The starting design is a helical minibinder set against the N-terminal domain of a DjlA-type co-chaperone protein from Oceanospirillaceae.

Target: MIKALFSKLLAPTEPVQEVDVQLASAVLLVEIMSADHSIDAAEQTALIMVLSKLFAISKSDAETLMAEASAKAKDSVDLFRFTEAVHKRFSEAQKFQLIVGLWAVAYASNGLDKYEEHMIRRISDLLYIPHGEFIRAKLIAREQA

Starting design: SPKYYLKEVKKVPDEFIIFMNKVADLPLKTIVKLVKKELSKKKKEVKKLRREAVEADMPLADKAINKAESFFRRADNVYAELVELNAQ

Here is the predicted structure of the unmutated complex.
Amino acid sequence: MIKALFSKLLAPTEPVQEVDVQLASAVLLVEIMSADHSIDAAEQTALIMVLSKLFAISKSDAETLMAEASAKAKDSVDLFRFTEAVHKRFSEAQKFQLIVGLWAVAYASNGLDKYEEHMIRRISDLLYIPHGEFIRAKLIAREQA
Amino acid sequence: SPKYYLKEVKKVPDEFIIFMNKVADLPLKTIVKLVKKELSKKKKEVKKLRREAVEADMPLADKAINKAESFFRRADNVYAELVELNAQ
């Protein structure tokens, strides 16, 4: 019985697990901010503001979503299933708004580092965002900071 | 340096397979606890390796790290099944 489960580790394909798109988006945002350190109060405030705007939800609901996303991010090995959920459910305009949000939280972390930029690039590639839109989102977020 | 790094990346899933084989004959409740701890540890190791490869500007490592990440997504599903079995 247990050995049959272990054989699933060697399978070439993964089962698709459904993830709520709102939670998936929040996980992506949390991963940018928490990649190499804990999120401080200023970063939490920036994240809450981005979530509130992106989903048109209250600050309280954004705080709940952030807490759920933080727990999910901690338990995750990578971003693949979250980008898949976004890709399946978001329009191009919604994807662009998410990329602007990713840049916004990266700028809130007191200086953009190499890893954050790489991760935003990786998320953008997985969402099929053209390079010009990736740069345009960066410029928008930088000016609004 | 890239050759040594690629061996380190491959080692993480291999060590988890060895671990799983080692605990396979224990009581299910014990397996669930041990797998949870080891899986969390290995997932953190893969995240660290991703960060190190980015910081070292080592794009050749991406394919190997993607493969390790895919392996541990499957391991998450196996853990979920172990938890379900233990709950019955």

The binder's first and third helices cover the target's hydrophobic Leu5, Phe6 and Leu9. Its second helix lies along target residues Asp75, Val77 and Tyr115, while the third also reaches the target's charged Glu14, Asp78 and Arg122. All structures and binding effects here come from calculation, not measurement. Each mutant is built on, and compared with, the best design so far, called the working design.

## Mutant 1

With methionine 20 to glutamate and asparagine 66 to aspartate, predicted binding is improved. Binder Glu20 keeps methionine's contact with target Phe6 and adds Leu9. At binder position 66, a hydrogen bond to target Arg122 becomes a salt bridge, although binder Glu69 loses its own bridge to that arginine. Either replacement could be responsible, and both enter the working design.

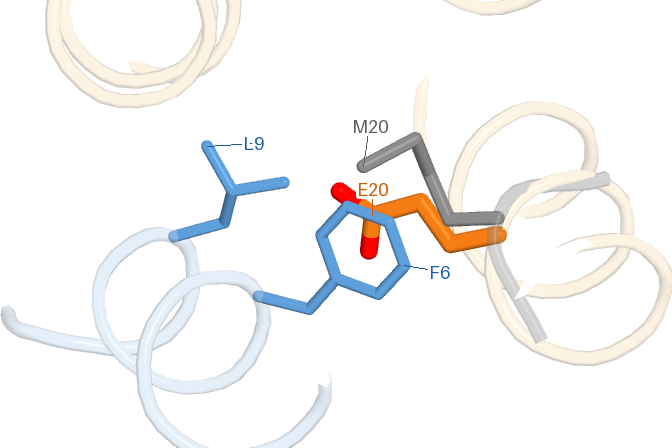
Methionine 20 to glutamate beside target Phe6 and Leu9, with the old side chain gray, the new one orange and target residues blue. Here and below, any dashes link polar atoms that lie close in one sampled model; a bond that most other predictions lack is treated as absent in the text.

## Mutant 2

Proline 13 to tyrosine with valine 23 to isoleucine is disfavored by the calculation. Neither residue at binder position 13 holds a steady contact, and Ile23 meets target Phe6 as valine does. Losses elsewhere, including the salt bridge from binder Asp62 to target Arg122, may account for the decline. The pair is dropped.

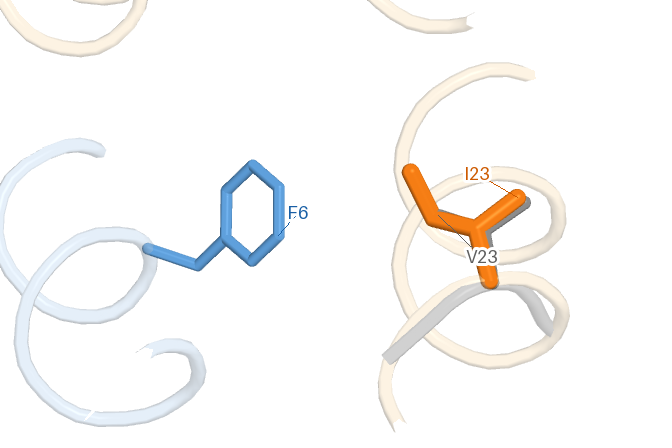
Valine 23 to isoleucine beside target Phe6.

## Mutant 3

Glutamate 20 to tryptophan and lysine 43 to valine reduce predicted binding. The large indole extends contact to target Ile2 and Leu5, but binder Val23 and Ala24 lose hold of target Phe6. Binder Val43 still touches target Val77 but cannot make lysine's hydrogen bond to the target's Asp75 backbone. Neither is kept.

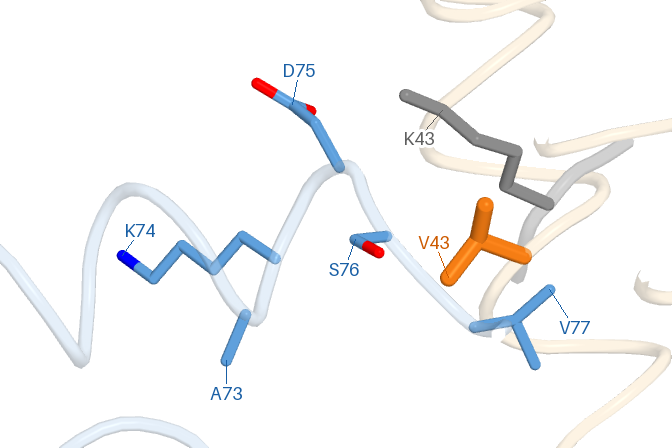
Lysine 43 to valine beside target Asp75, Ser76 and Val77.

## Mutant 4

Predicted binding is reduced by glutamate 20 to aspartate with phenylalanine 71 to isoleucine. No reliable pose emerges. Both replacements shrink side chains that lie against target Leu9 in the working design, perhaps leaving it poorly covered. Both are discarded.

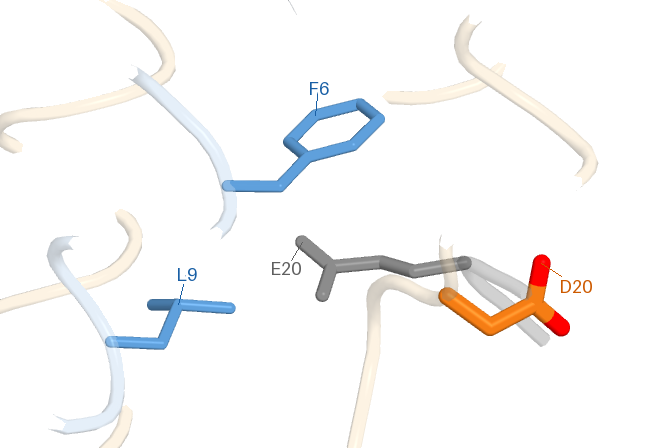
Glutamate 20 to aspartate near target Phe6 and Leu9.

## Mutant 5

The calculation strongly disfavors aspartate 62 to serine with phenylalanine 72 to tryptophan, and the binder's placement becomes uncertain. Serine lacks the charge with which binder Asp62 engages target Arg122, and tryptophan may be too large where phenylalanine meets target Val77. The working design stands.

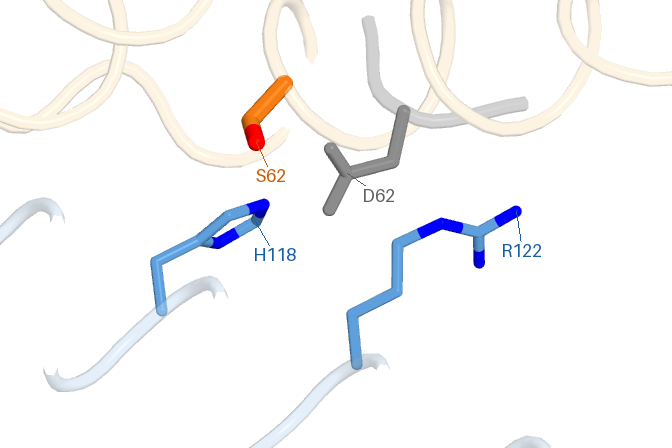
Aspartate 62 to serine near target His118 and Arg122.

## Mutant 6

Glutamate 81 to aspartate with leucine 85 to arginine leaves predicted binding essentially unchanged. The shorter acid preserves the salt bridge to target Lys8 and the contact with Leu5. Binder Arg85 rests on that same leucine, which the original residue only grazes. The pair is tolerated but not adopted.

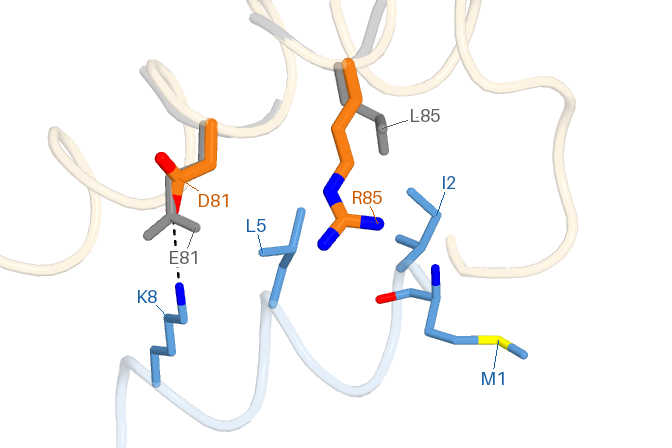
Glutamate 81 to aspartate and leucine 85 to arginine beside target Met1, Ile2, Leu5 and Lys8.

## Mutant 7

Valine 23 to isoleucine with arginine 50 to isoleucine is favored by the calculation. Binder Arg50 lies against target Met119 and close to the like-charged Arg122, whereas Ile50 merely brushes target Tyr115. Binder Ile65 now meets target Arg122, and Ile23 has no steady contact. Relief of charge repulsion is a plausible cause, though neither replacement is tested alone. Both are carried forward.

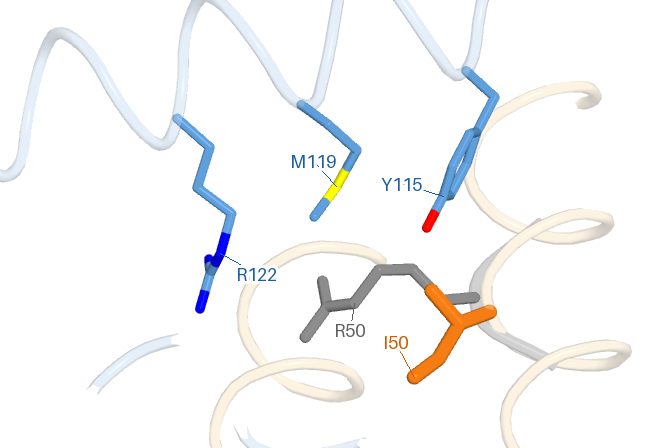
Arginine 50 to isoleucine near target Tyr115, Met119 and Arg122.

## Mutant 8

After aspartate 66 to isoleucine and phenylalanine 72 to glutamate, predicted binding is greatly reduced. No dependable pose remains. The first replacement removes a salt bridge partner for target Arg122, and the second puts a charge where a ring covered the target's nonpolar Val77. Either could be costly, and neither is retained.

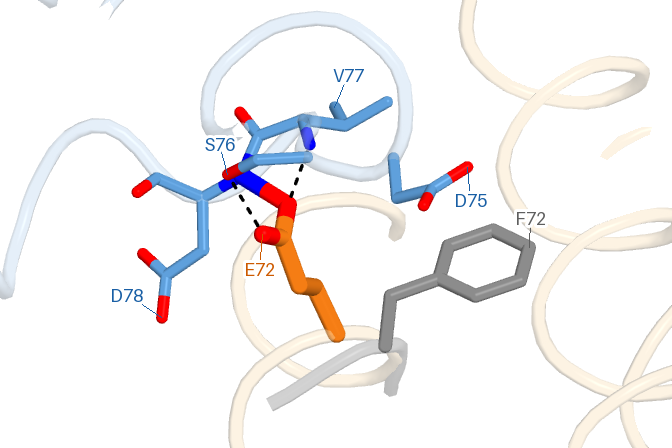
Phenylalanine 72 to glutamate near target Asp75, Val77 and Asp78.

## Mutant 9

Isoleucine 17 to valine with aspartate 76 to leucine is strongly disfavored by the calculation, which cannot settle on a pose. Valine shortens a side chain that touches target Leu10, while binder Asp76 has no steady contact to lose. These contacts do not explain so large an effect. The mutant is set aside.

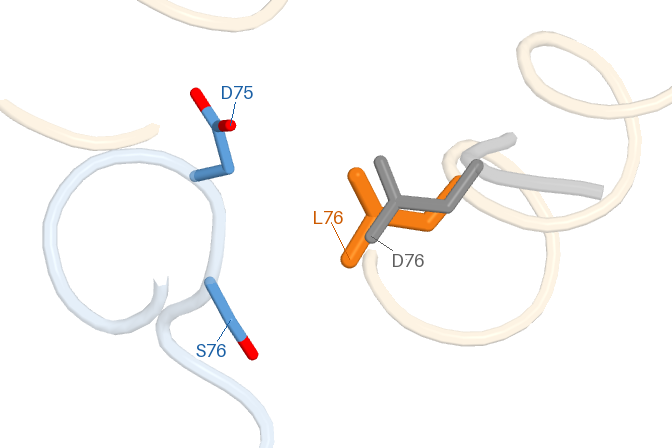
Aspartate 76 to leucine near target Asp75 and Ser76.

## Mutant 10

Lysine 47 to glutamate and leucine 85 to lysine sharply reduce predicted binding, leaving the pose unresolved. Binder Lys47 pairs with target Glu31 and donates hydrogen bonds to the target backbone at Ala73 and Ser76, which glutamate cannot do. As binder Leu85 is peripheral, the charge reversal is the likelier cause. Both are dropped.

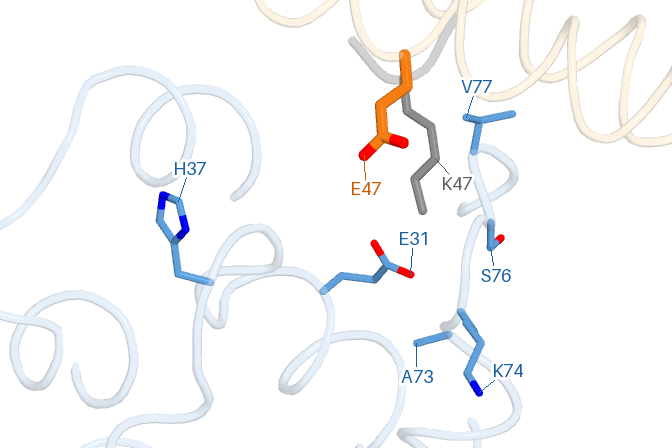
Lysine 47 to glutamate near target Glu31, Ala73, Ser76 and Val77.

## Mutant 11

The calculation disfavors glutamate 20 to isoleucine with alanine 24 to valine. Binder Ile20 touches target Phe6 as glutamate does, and Val24 gains contact with the same ring. The added hydrophobic contact brings no predicted benefit, and the contacts offer no clear reason for the decline. The working design is retained.

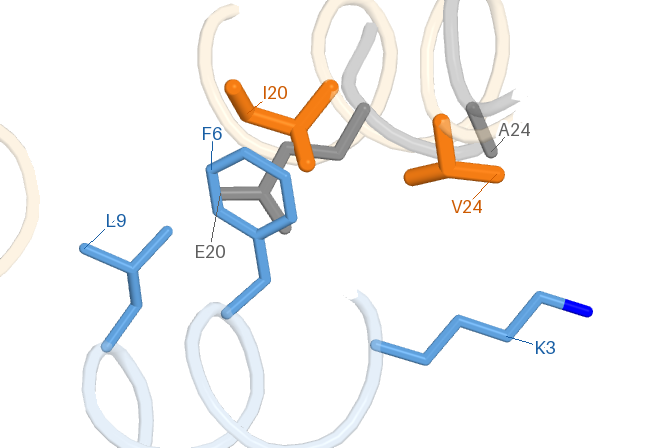
Glutamate 20 to isoleucine and alanine 24 to valine beside target Lys3, Phe6 and Leu9.

## Mutant 12

Predicted binding is greatly reduced with phenylalanine 72 to leucine and glutamate 81 to lysine. The pose is no longer well defined. Leucine offers target Val77 less surface, and lysine brings a like charge to the site of a salt bridge with target Lys8. Their effects cannot be separated, and neither is kept.

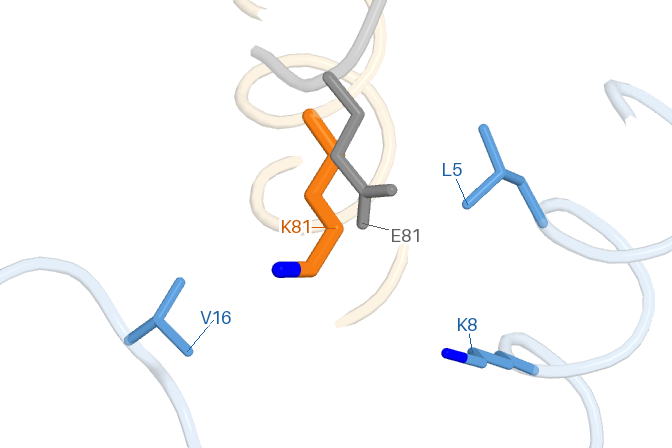
Glutamate 81 to lysine near target Leu5, Lys8 and Val16.

## Mutant 13

Proline 13 to tyrosine with alanine 56 to serine improves predicted binding. Unlike proline, binder Tyr13 lies against target Leu9 and hydrogen bonds to its backbone, and binder Ile17 and Glu20 also gain contact with that leucine. Binder position 56 has no steady contact before or after. The same tyrosine holds no steady contact in mutant 2, so its role appears to depend on the surrounding sequence. Both replacements join the working design.

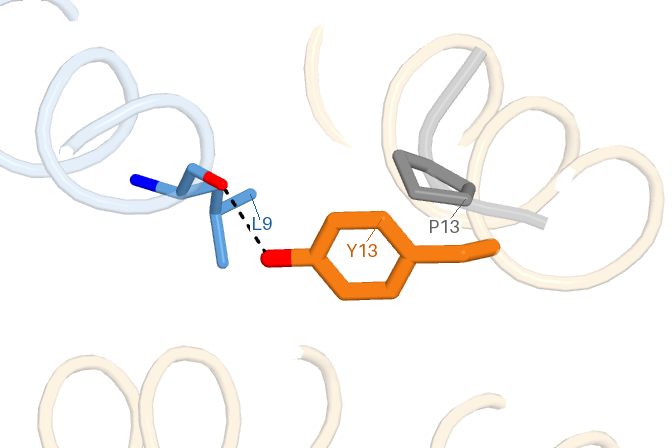
Proline 13 to tyrosine beside target Leu9.

## Mutant 14

Isoleucine 50 to glutamate with arginine 74 to glutamate is heavily disfavored by the calculation, and no trustworthy pose is found. Binder Ile50 makes little contact, but Arg74 hydrogen bonds to the target backbone at Leu9 and Ala11 and pairs with target Glu14. Reversing its charge probably disrupts that network. The pair is discarded.

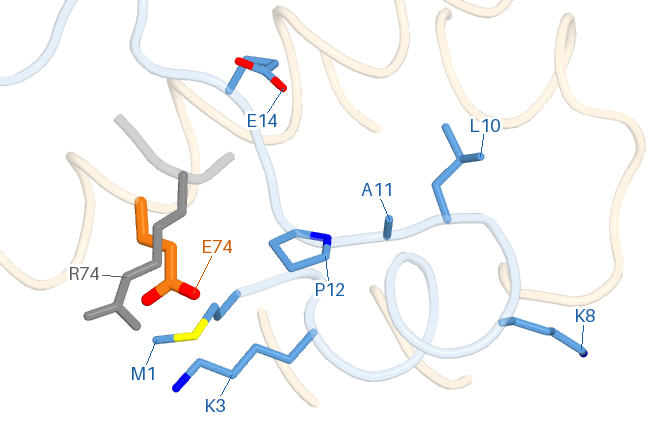
Arginine 74 to glutamate near target Leu10, Ala11 and Glu14.

## Mutant 15

With glutamate 55 to serine and aspartate 76 to asparagine, predicted binding is much reduced. Serine removes a like charge near target Asp113, but the backbone hydrogen bond to target Lys114 is lost, as are several distant contacts. Binder position 76 still has no steady contact, yet both mutants altering it fare badly, hinting at an indirect role. Neither replacement is adopted.

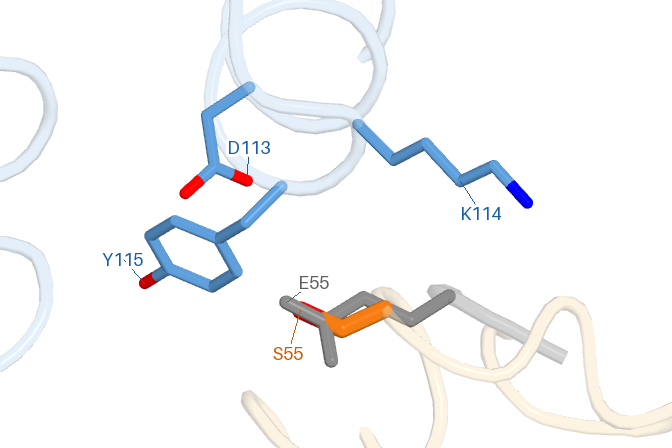
Glutamate 55 to serine beside target Asp113, Lys114 and Tyr115.

## Mutant 16

Leucine 28 to methionine and aspartate 62 to histidine greatly reduce predicted binding, and the binder cannot be placed reliably. Binder Leu28 only skims target Ile2, whereas Asp62 bonds to target His118 and Arg122. As in mutant 5, losing that acid is a plausible cause. The working design stands.

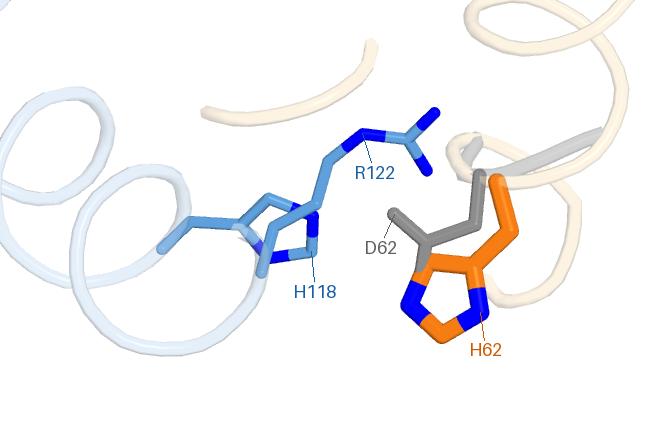
Aspartate 62 to histidine near target His118 and Arg122, with the mutant laid onto the earlier design's pose.

## Mutant 17

The calculation strongly disfavors tyrosine 13 to lysine with lysine 47 to isoleucine. Binder Lys13 gives up tyrosine's hold on target Leu9. Binder Ile47 still touches target Val77 but forfeits the salt bridge to target Glu31 and the backbone hydrogen bonds, suggesting that packing alone is insufficient here. Both are dropped.

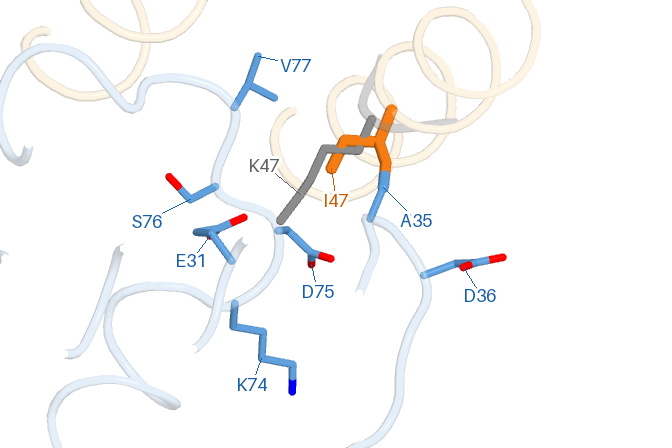
Lysine 47 to isoleucine beside target Glu31, Asp75, Ser76 and Val77.

## Mutant 18

Predicted binding is sharply reduced by isoleucine 65 to glycine with glutamate 81 to serine. The pose becomes uncertain. Glycine removes the side chain resting on target Arg122 and may weaken the binder's helix, while serine cannot form a salt bridge with target Lys8. Neither is carried forward.

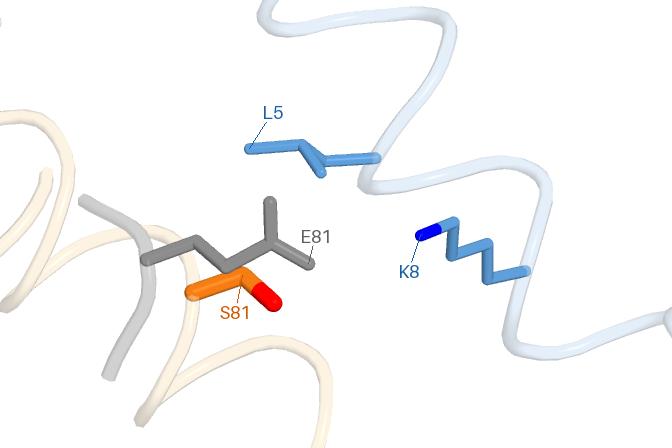
Glutamate 81 to serine near target Leu5 and Lys8.

## Mutant 19

Lysine 43 to tyrosine with leucine 82 to phenylalanine is strongly disfavored by the calculation, with no convincing pose. Tyrosine lacks the charge that pairs with target Asp75, and phenylalanine may crowd the place where leucine meets target Leu5 and Phe6. The pair is not kept.

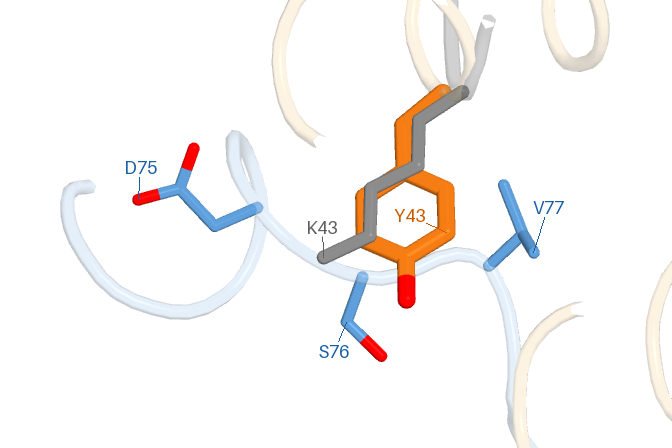
Lysine 43 to tyrosine near target Asp75, Ser76 and Val77.

## The final design

Mutant 13 is the best overall, with a confidently modelled interface and greatly improved predicted binding over the start. It carries Tyr13, Glu20, Ile23, Ile50, Ser56 and Asp66.

Final design: SPKYYLKEVKKVYDEFIIFENKIADLPLKTIVKLVKKELSKKKKEVKKLIREAVESDMPLADKAIDKAESFFRRADNVYAELVELNAQ

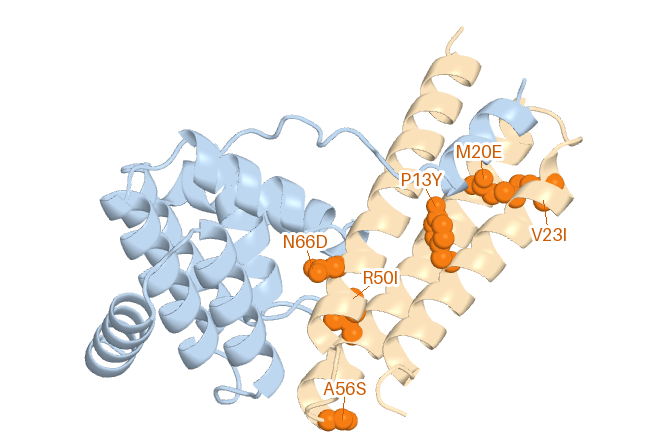
The whole final complex, with the target pale blue, the binder pale orange and the side chains that differ from the start as orange spheres.

Because replacements come in pairs, single-position preferences remain inferences. The predictions favor covering target Leu5, Phe6 and Leu9 with binder Tyr13, Phe16, Ile17, Val78 and Leu82, together with glutamate at 20, and keeping binder Phe72 against target Val77. Extra hydrophobic bulk at binder positions 20, 24, 72 or 82 brings no predicted gain in these mutants.

Around those patches, the predictions favor complementary charge. Binder Lys43 and Lys47 suit target Asp75 and Glu31, and binder Arg73 and Arg74 suit target Glu14, with the long basic side chains at 47 and 74 also bonding to the target's backbone. Target Arg122 is best met by acids at binder positions 62 and 66 and a neutral residue at 50, and target Lys8 by an acid at 81. The calculation argues against removing or reversing these paired charges, and against assuming that a residue without steady contacts, such as binder Asp76, is free to change.